Mutating a minibinder against a bacterial tyrosine recombinase

The starting design was a helical minibinder of 74 residues, set against a bacterial Tyr recombinase domain-containing protein. The structures and binding effects described here were all predicted by computation, and none was measured.

Target sequence: MKVRAFHDNAQGVLPMNVVLTAEEARQLVGAVDPGQPFAQRDRALLVFALHTGLRVSELSGLDVRHVADRGEPRQTLHLPAELGKGGRARLIPLNDTARKCVRVLLGFNAARGFGVAPECPLFVNRFHRRLSVRDIQRLVKALREAAGLDVPATPHSLRHTFGTRLMEATNNLRVCQAVLGHARLSTTEIYTHPSRELVAASVARLAR

Starting design: MDSEEDEEARREVEEQFREISADMTPEDARTLRRLMREMKAKGILSAEENAELERLNAKYGKAVKYLLLRVLSI

Predicted complex (target, then binder):
Amino acid sequence: MKVRAFHDNAQGVLPMNVVLTAEEARQLVGAVDPGQPFAQRDRALLVFALHTGLRVSELSGLDVRHVADRGEPRQTLHLPAELGKGGRARLIPLNDTARKCVRVLLGFNAARGFGVAPECPLFVNRFHRRLSVRDIQRLVKALREAAGLDVPATPHSLRHTFGTRLMEATNNLRVCQAVLGHARLSTTEIYTHPSRELVAASVARLAR
Amino acid sequence: MDSEEDEEARREVEEQFREISADMTPEDARTLRRLMREMKAKGILSAEENAELERLNAKYGKAVKYLLLRVLSI
């Protein structure tokens, strides 16, 4: 793989191999064929990933209850310990764009008869089952190829892109730690942790 | 789950560490390595660890913070 320059950073050239530019992200999402039966799910999955930074295993594991309450998108995704890396729970703010994706997914699932009860999977395959990690990986790869992207876009790239955008918007690694992190807070860490309001406002900056 | 993506990300992080640390004192390079280990293990740094990161970032540039962000993202 060829090394990409770290964006306009004055500290010299460093590889940023797995971060999408805004144009590359639009091209990836735009490669979803609107005529395909699962186009709405696929587009919403990509956009949701770009606005939440979830790992591919976390995306696959989401149930309706994690993102919605009685059909209404939540303000905050409560990622349970069972889904988190290292068995750790965390709170992820859902900005306007992410919440729109939830509405689209719930509508899509209902229209297809997949179910929208709290324990139903959020992302569902054509066999009425949870969309697997492998399926998500294949989807991203197919869309990268269809878009003709030079970068090796993967689900991990979507998470890196979110984190990089959040860091660029805030210059605040602590906010990034709050959203992307996977450890429970100690008493000392609680005192240094950014407020929920600051974290939510920061993620909101990434929405339109 | 260790994927091909995760292994490649770890290799890239090590490459970036080597490039960034080439200009560091041995003490500062050891500090950066320790911060990376803490970030990998916990996904969060203490107040003292964040202060050390800010010092390294001020001394050696933005690449230091972005390296930590990359570790966090794996």
């Amino acid at each position: 793989m060829k090394v990409r320059a770290f964006h306009d950073n004055a500290q010299g050239v460093l590889p940023m191999n797995v971060v999408l530019t805004a144009e590359e992200a639009r091209q990836l999402v735009g490669a979803v064929d609107p005529g395909q039966p699962f186009a709405q799910r696929d587009r919403a999955l990509l956009v949701f990933a770009l606005h939440t930074g979830l790992r591919v295993s976390e995306l696959s594991g989401l149930d309706v209850r994690h993102v919605a309450d009685r059909g209404e998108p939540r303000q905050t995704l409560h990622l349970p310990a069972e889904l988190g890396k290292g068995g750790r729970a965390r709170l992820i703010p859902l900005n306007d764009t992410a919440r729109k994706c939830v509405r689209v997914l719930l509508g899509f699932n209902a229209a297809r008869g997949f179910g929208v009860a709290p324990e139903c999977p959020l992302f569902v395959n054509r066999f009425h089952r949870r969309l697997s990690v492998r399926d998500i990986q294949r989807l991203v790869k197919a869309l990268r190829e269809a878009a003709g992207l030079d970068v090796p876009a993967t689900p991990h790239s979507l998470r890196h892109t979110f984190g990089t955008r959040l860091m660029e918007a805030t210059n605040n690694l602590r906010v990034c730690q709050a959203v992307l992190g996977h450890a429970r807070l100690s008493t000392t860490e609680i005192y240094t942790h950014p407020s929920r309001e600051l974290v939510a406002a920061s993620v909101a900056r990434l929405a339109r | 789950m260790d994927s091909e993506e995760d292994e490649e990300a770890r290799r890239e992080v090590e490459e970036q560490f080597r490039e960034i640390s080439a200009d560091m004192t041995p003490e500062d390079a050891r500090t950066l390595r320790r911060l990376m280990r803490e970030m990998k293990a916990k996904g969060i740094l203490s107040a003292e660890e964040n202060a050390e990161l800010e010092r390294l970032n001020a001394k050696y540039g933005k690449a230091v913070k972005y390296l930590l962000l990359r570790v966090l993202s794996i």

The binder's fourth helix lay along the target's helices, with binder Leu69 and Leu72 against a largely nonpolar surface. Its second and third helices and the loop between them met the target around Gln177 and from Ala183 to Thr192, while its first helix reached target Asn17, Thr154 and His156. Each new design was built on, and compared with, the best so far, called the reference.

Design 1 put phenylalanine in place of the binder's Leu69, which had nestled against target Gly163, Met167, Leu173 and Cys176. Predicted affinity fell sharply, and the mutation was dropped. The model could not place the binder with any confidence, so there were no new contacts to read. A rigid aromatic ring was probably too bulky for this site.

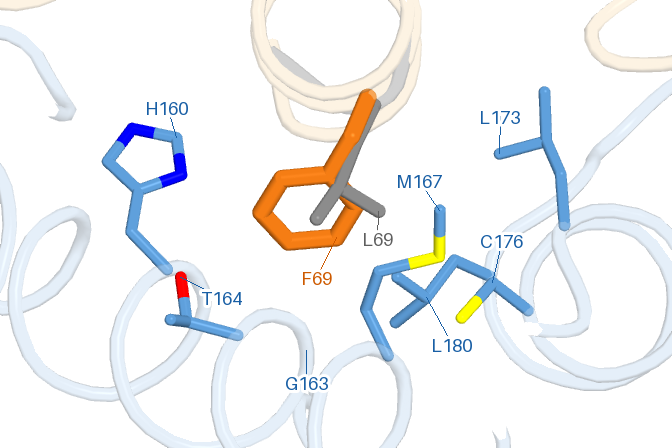
Phenylalanine (orange) in place of Leu69 (gray), with target residues in blue, including Gly163, Met167, Leu173 and Cys176. Each close-up shows one of several predicted models, with close polar atoms joined by dashes; the discussion ignores those that don't recur across predictions.

Design 2 had methionine in place of that same Leu69 and valine in place of Ile74, which had grazed target Arg55, Lys85 and His156. The pair was computed to be unfavorable, and the reference stood. Methionine kept leucine's partners and added target Thr164, while valine no longer reached Lys85. These small shifts did not show which mutation was responsible.

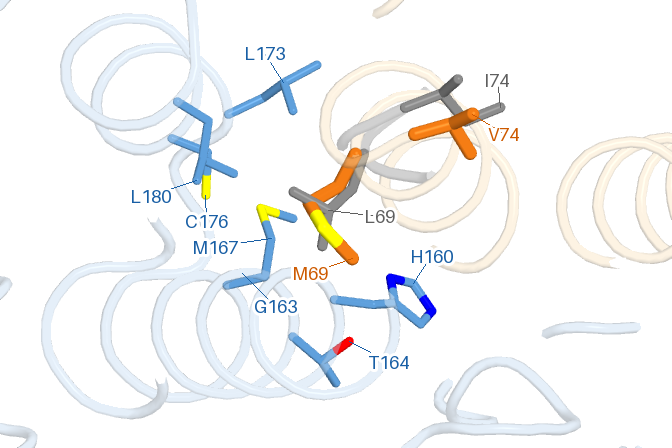
Methionine and valine in place of Leu69 and Ile74, with target residues including Thr164, Met167, Leu173 and Cys176.

Design 3 introduced aspartate in place of Ala47, a residue in the binder's third helix that had rested on target Thr192. This was predicted to improve binding, and it became the reference. Asp47 formed a salt bridge with target Arg174, hydrogen-bonded to the side chain and backbone of Thr192, and lay against Ile190 and Tyr191, with a backbone hydrogen bond to Ile190. The carboxylate apparently satisfied a positive charge and nearby hydrogen-bond donors that a methyl group could not use.

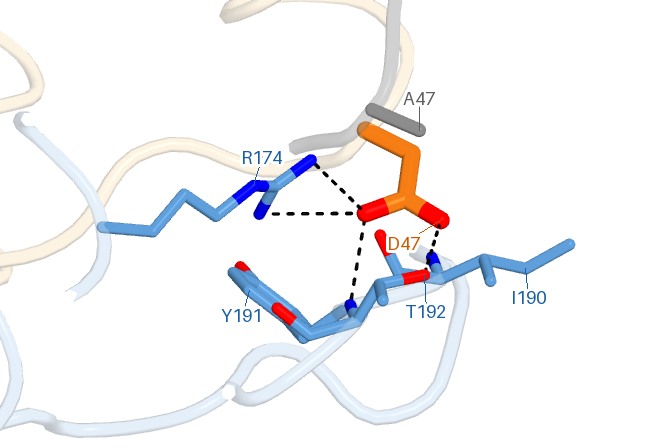
Aspartate in place of Ala47, with target Arg174, Ile190, Tyr191 and Thr192.

Design 4 carried only methionine in place of Leu69, the leucine seated among target Gly163, Met167, Leu173 and Cys176. It was predicted to be harmless, but offered no gain, so leucine stayed. Methionine again added target Thr164, and its flexibility may have let it fit where phenylalanine had not. This cast suspicion on Val74 in design 2, although the reference had changed in between.

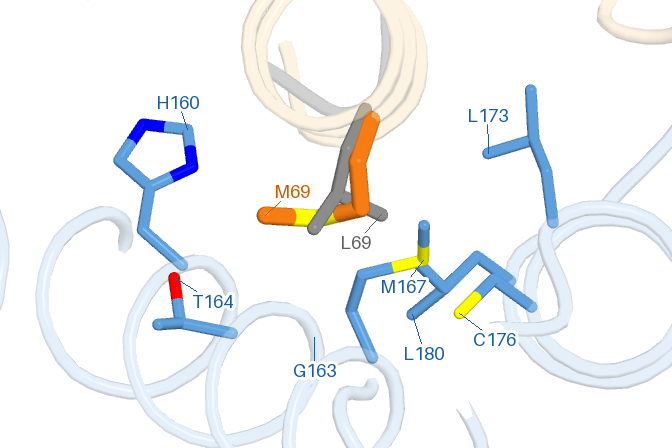
Methionine in place of Leu69, with target Gly163, Thr164, Met167, Leu173 and Cys176.

Design 5 combined leucine in place of Ser46, a loop residue lying against target Glu189 and Tyr191, with arginine in place of Tyr66, which had leaned on target Met167. By the model, it was less likely to bind, and it was set aside. Leu46 traded target Tyr191 for Ile190, and Arg66 found no lasting partner. Either a bulkier loop or the loss of aromatic packing on Met167 could have been the cost.

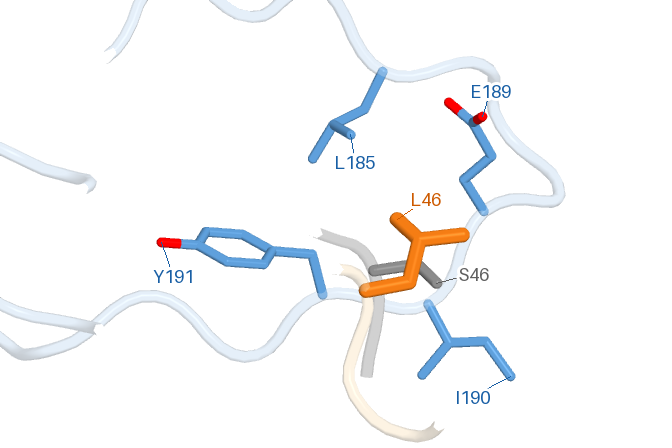
Leucine in place of Ser46, with target Leu185, Glu189, Ile190 and Tyr191.

Design 6 tried glutamine in place of Ala41, in the binder's second helix, where alanine had only brushed target His182 and Arg184. Predicted affinity held steady, and the reference was kept. Glutamine merely skimmed target Ala183, suggesting that this position was too peripheral for a longer polar side chain to help.

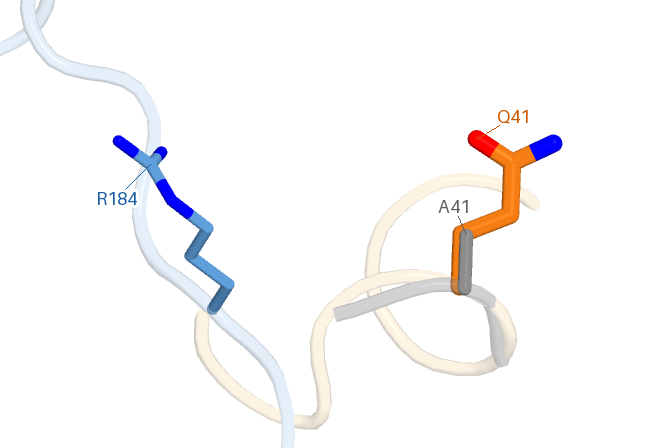
Glutamine in place of Ala41, with target Arg184.

Design 7 used glutamine in place of Glu19, a first-helix residue with no stable hold on the target. The mutation was computed to be neutral and was not retained. Glutamine came just within reach of target Leu14 and Pro15. With no charged partner to lose, the negative charge seemed to matter little.

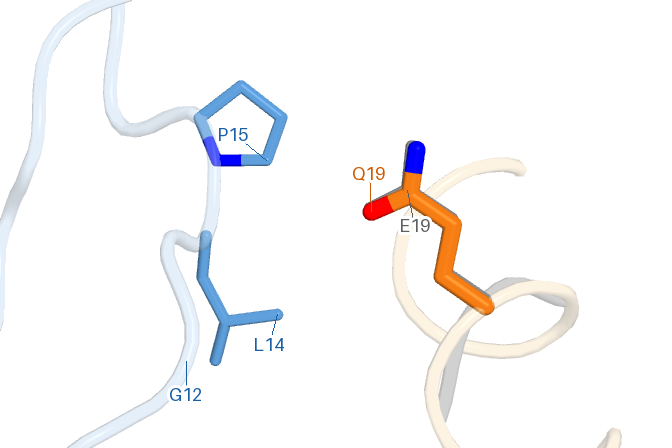
Glutamine in place of Glu19, with target Gly12, Leu14 and Pro15.

Design 8 had phenylalanine in place of Gln16, which had touched target Pro15, and tryptophan in place of Lys42. That lysine had made a salt bridge with target Glu189, a hydrogen bond to Tyr191, and backbone hydrogen bonds to Ala183 and Arg184. Together the mutations were predicted to impair binding, and neither was kept. Phe16 spread over target Leu14, Pro15 and Met16, but Trp42 only rested on Arg184, and binder Ile44 slipped off target Gln177, Ala183 and Leu185. Losing the lysine's polar network was the likelier cause, though it was not tested alone.

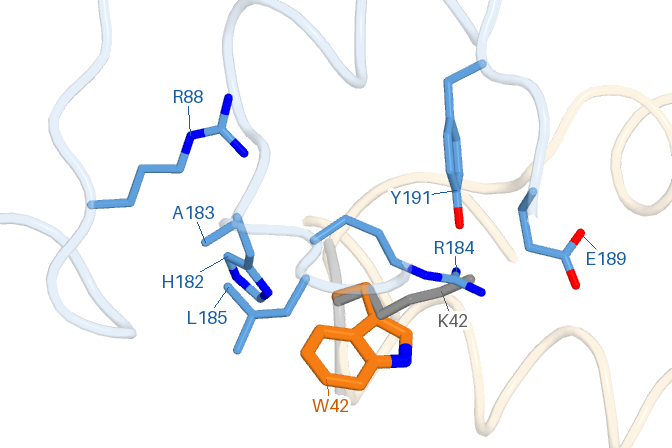
Tryptophan in place of Lys42, with target Ala183, Arg184, Glu189 and Tyr191.

Design 9 paired methionine in place of Glu49, which had sat close to the like-charged target Glu189, with phenylalanine in place of Tyr66, the neighbor of target Met167. Predicted affinity was about the same, so the reference remained. Met49 made no lasting contact, while Phe66 stayed on Met167 and also met target Glu168. Unless the effects canceled, neither the apparent repulsion nor the tyrosine hydroxyl counted for much.

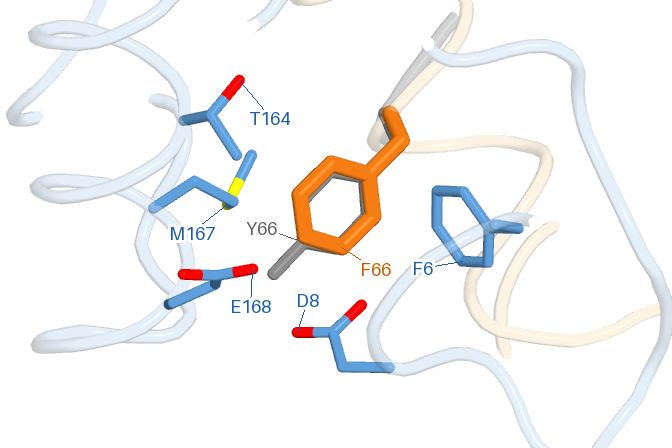
Phenylalanine in place of Tyr66, with target Thr164, Met167 and Glu168 among those drawn.

Design 10 placed threonine in place of Ser46, the loop residue beside target Glu189 and Tyr191. The mutation was predicted to be helpful and was carried forward with Asp47. Threonine touched only Glu189; binder Asn50 regained a hydrogen bond to target Gln177, while binder Lys42 lost its bond to Tyr191. Those shifts had also appeared in design 9, so they did not explain the gain. Threonine's branched side chain may have steadied the loop.

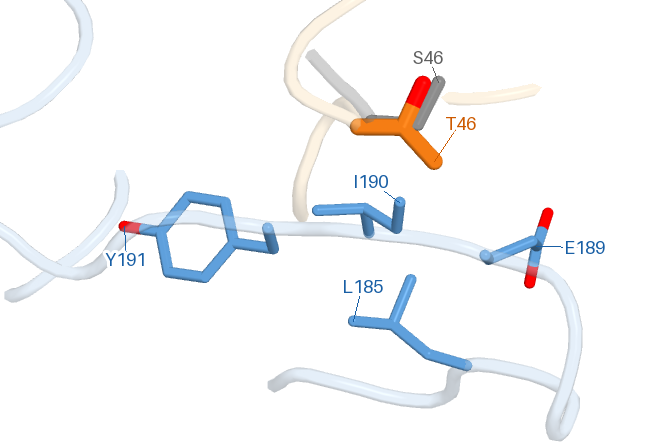
Threonine in place of Ser46, with target Leu185, Glu189, Ile190 and Tyr191.

Design 11 put proline in place of Lys65, which had lain against target Met167 from the binder's fourth helix. It was predicted to be harmless, with no advantage over the reference, which stayed. Proline also touched Met167. Although proline often disrupts helices, it seemed tolerable here, and the contact probably needed only a little hydrocarbon surface.

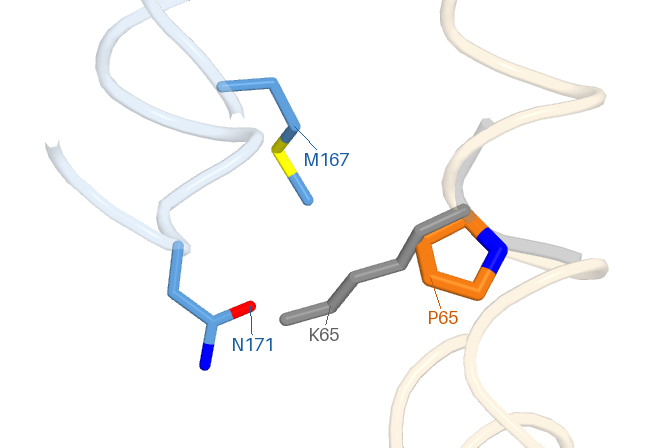
Proline in place of Lys65, with target Met167 and Asn171.

Design 12 introduced glutamate in place of Leu72. The leucine had fitted against target Cys176, Gln177 and Leu180, with its backbone hydrogen-bonded to Arg159. The mutation was computed to be strongly unfavorable and was discarded. The binder shifted, and Glu72 gave up those partners for target His182, while binder Glu5 and Asp6 came away from target His156. Burying a charge on this largely nonpolar patch was probably too costly.

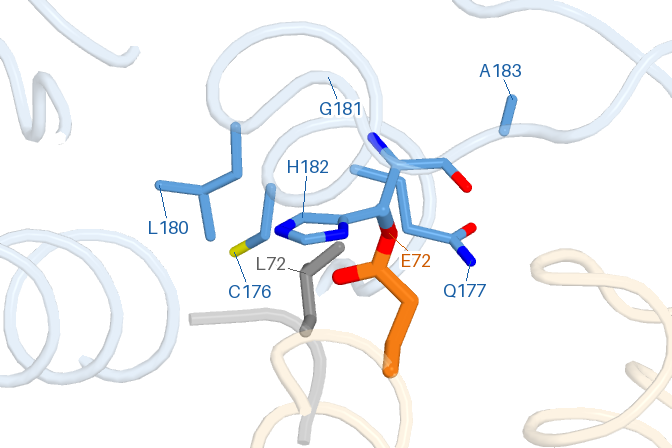
Glutamate in place of Leu72, with target Cys176, Gln177, Leu180 and His182.

Design 13 had valine in place of both Ile44 and Ser73. The isoleucine had contacted target Gln177, Ala183, Leu185 and Tyr191; the serine had lain on target His160, with a backbone hydrogen bond to Arg159. Predicted affinity rose, and both valines entered the reference. Each kept its predecessor's partners, so the contacts offered little explanation, and this design alone could not divide the credit.

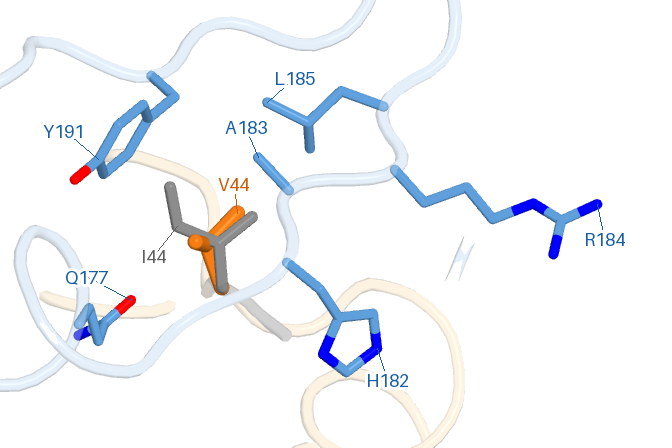
Valine in place of Ile44, with target Gln177, Ala183, Leu185 and Tyr191.

Design 14 restored serine in place of Val73, which had sat on target His160 and bonded through its backbone to Arg159. The reversal was predicted to be harmful, so valine stayed. Serine kept both contacts and even added a hydrogen bond to His160. Nonpolar cover of the histidine ring was apparently worth more than that bond. This supported a contribution from Val73, while leaving that of Val44 unsettled.

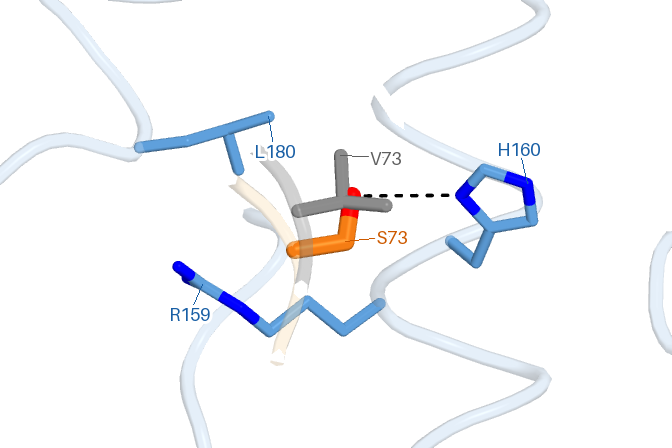
Serine in place of Val73, with target Arg159, His160 and Leu180.

Design 15 combined phenylalanine in place of Gln16, by then without a regular target partner, and alanine in place of Arg70, which had lain against target His160. By the model, it was about as likely to bind as the reference, and it was not adopted. Phe16 again covered target Leu14, Pro15 and Met16, and Ala70 touched Met16. A gain and a loss could have offset each other, but the result fitted the idea that Trp42 had been the trouble in design 8.

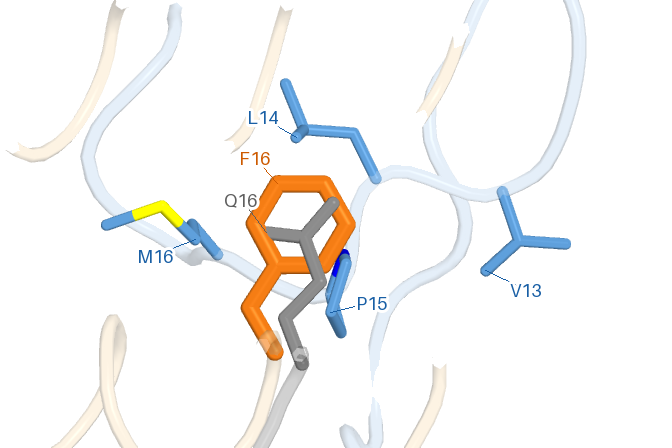
Phenylalanine in place of Gln16, with target Val13, Leu14, Pro15 and Met16.

Design 16 returned to proline in place of Lys65, which now both touched target Met167 and hydrogen-bonded to the backbone of Asn171. The mutation was computed to be neutral, and lysine remained. Proline kept only the Met167 contact, suggesting that the hydrogen bond contributed little.

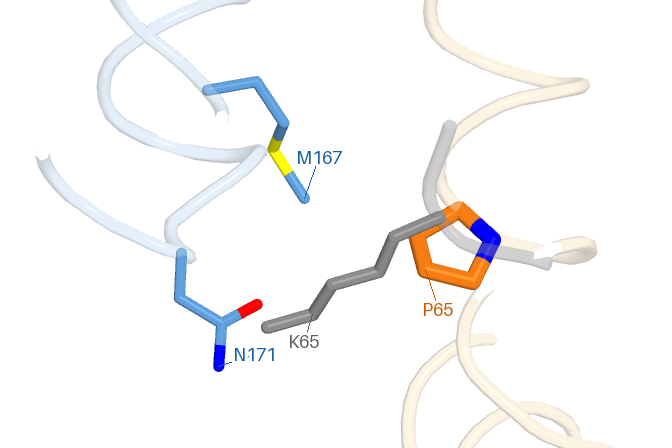
Proline in place of Lys65, with target Met167 and Asn171.

Design 17 tried glycine in place of Asp23, a first-helix residue with no sustained target contact. Predicted affinity was essentially unchanged, and the reference stood. Glycine made no contact either, as might be expected of a position away from the interface.

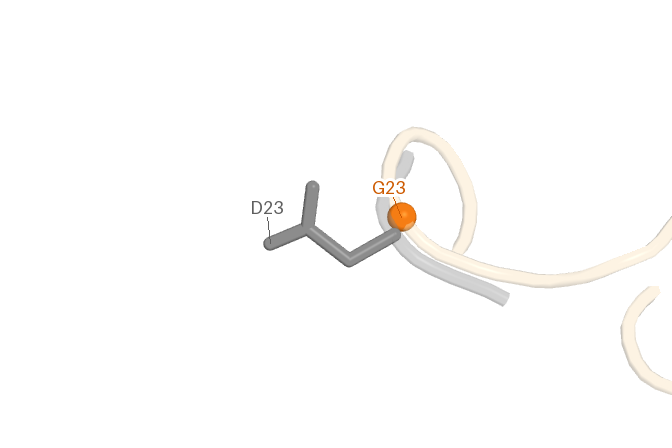
Glycine in place of Asp23, with no target residue near enough to be drawn.

The best overall was design 13, which carried Val44, Thr46, Asp47 and Val73. It had a confidently modelled interface and was predicted to bind far better than the starting design.

Final design: MDSEEDEEARREVEEQFREISADMTPEDARTLRRLMREMKAKGVLTDEENAELERLNAKYGKAVKYLLLRVLVI

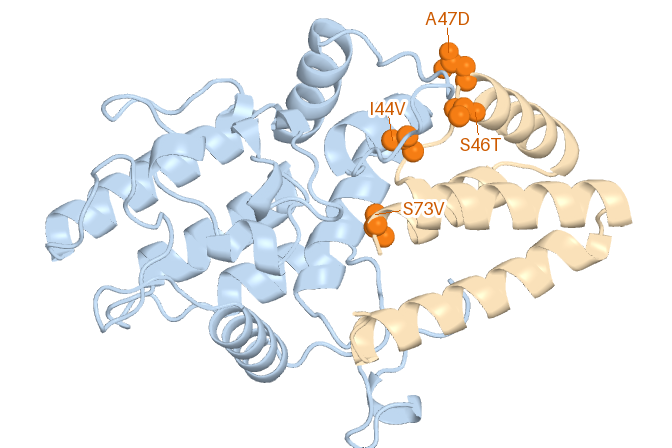
The final complex, with the target in pale blue, the binder in pale orange, and side chains that differ from the start as orange spheres.

What the predictions favored against this target was a nonpolar fourth helix beside a loop held by polar contacts. On that helix, they favored leucine or methionine at binder position 69, against target Met167, Leu173 and Cys176; leucine at 72, against Cys176 and Leu180; and valine over serine at 73, against His160. Around the loop, they favored aspartate at binder position 47, facing target Arg174 and Thr192, and threonine at 46. With less certainty, they supported keeping lysine at 42 for target Glu189, an aliphatic residue at 44, an aromatic ring at 66 and isoleucine at 74.

The clearest things to avoid were phenylalanine at binder position 69 and a negative charge at 72. Tryptophan at 42, leucine at 46, arginine at 66 and valine at 74 were suspect, but only from paired mutations. The substitutions tried at 19, 23, 41 and 65 left predicted binding much as it was.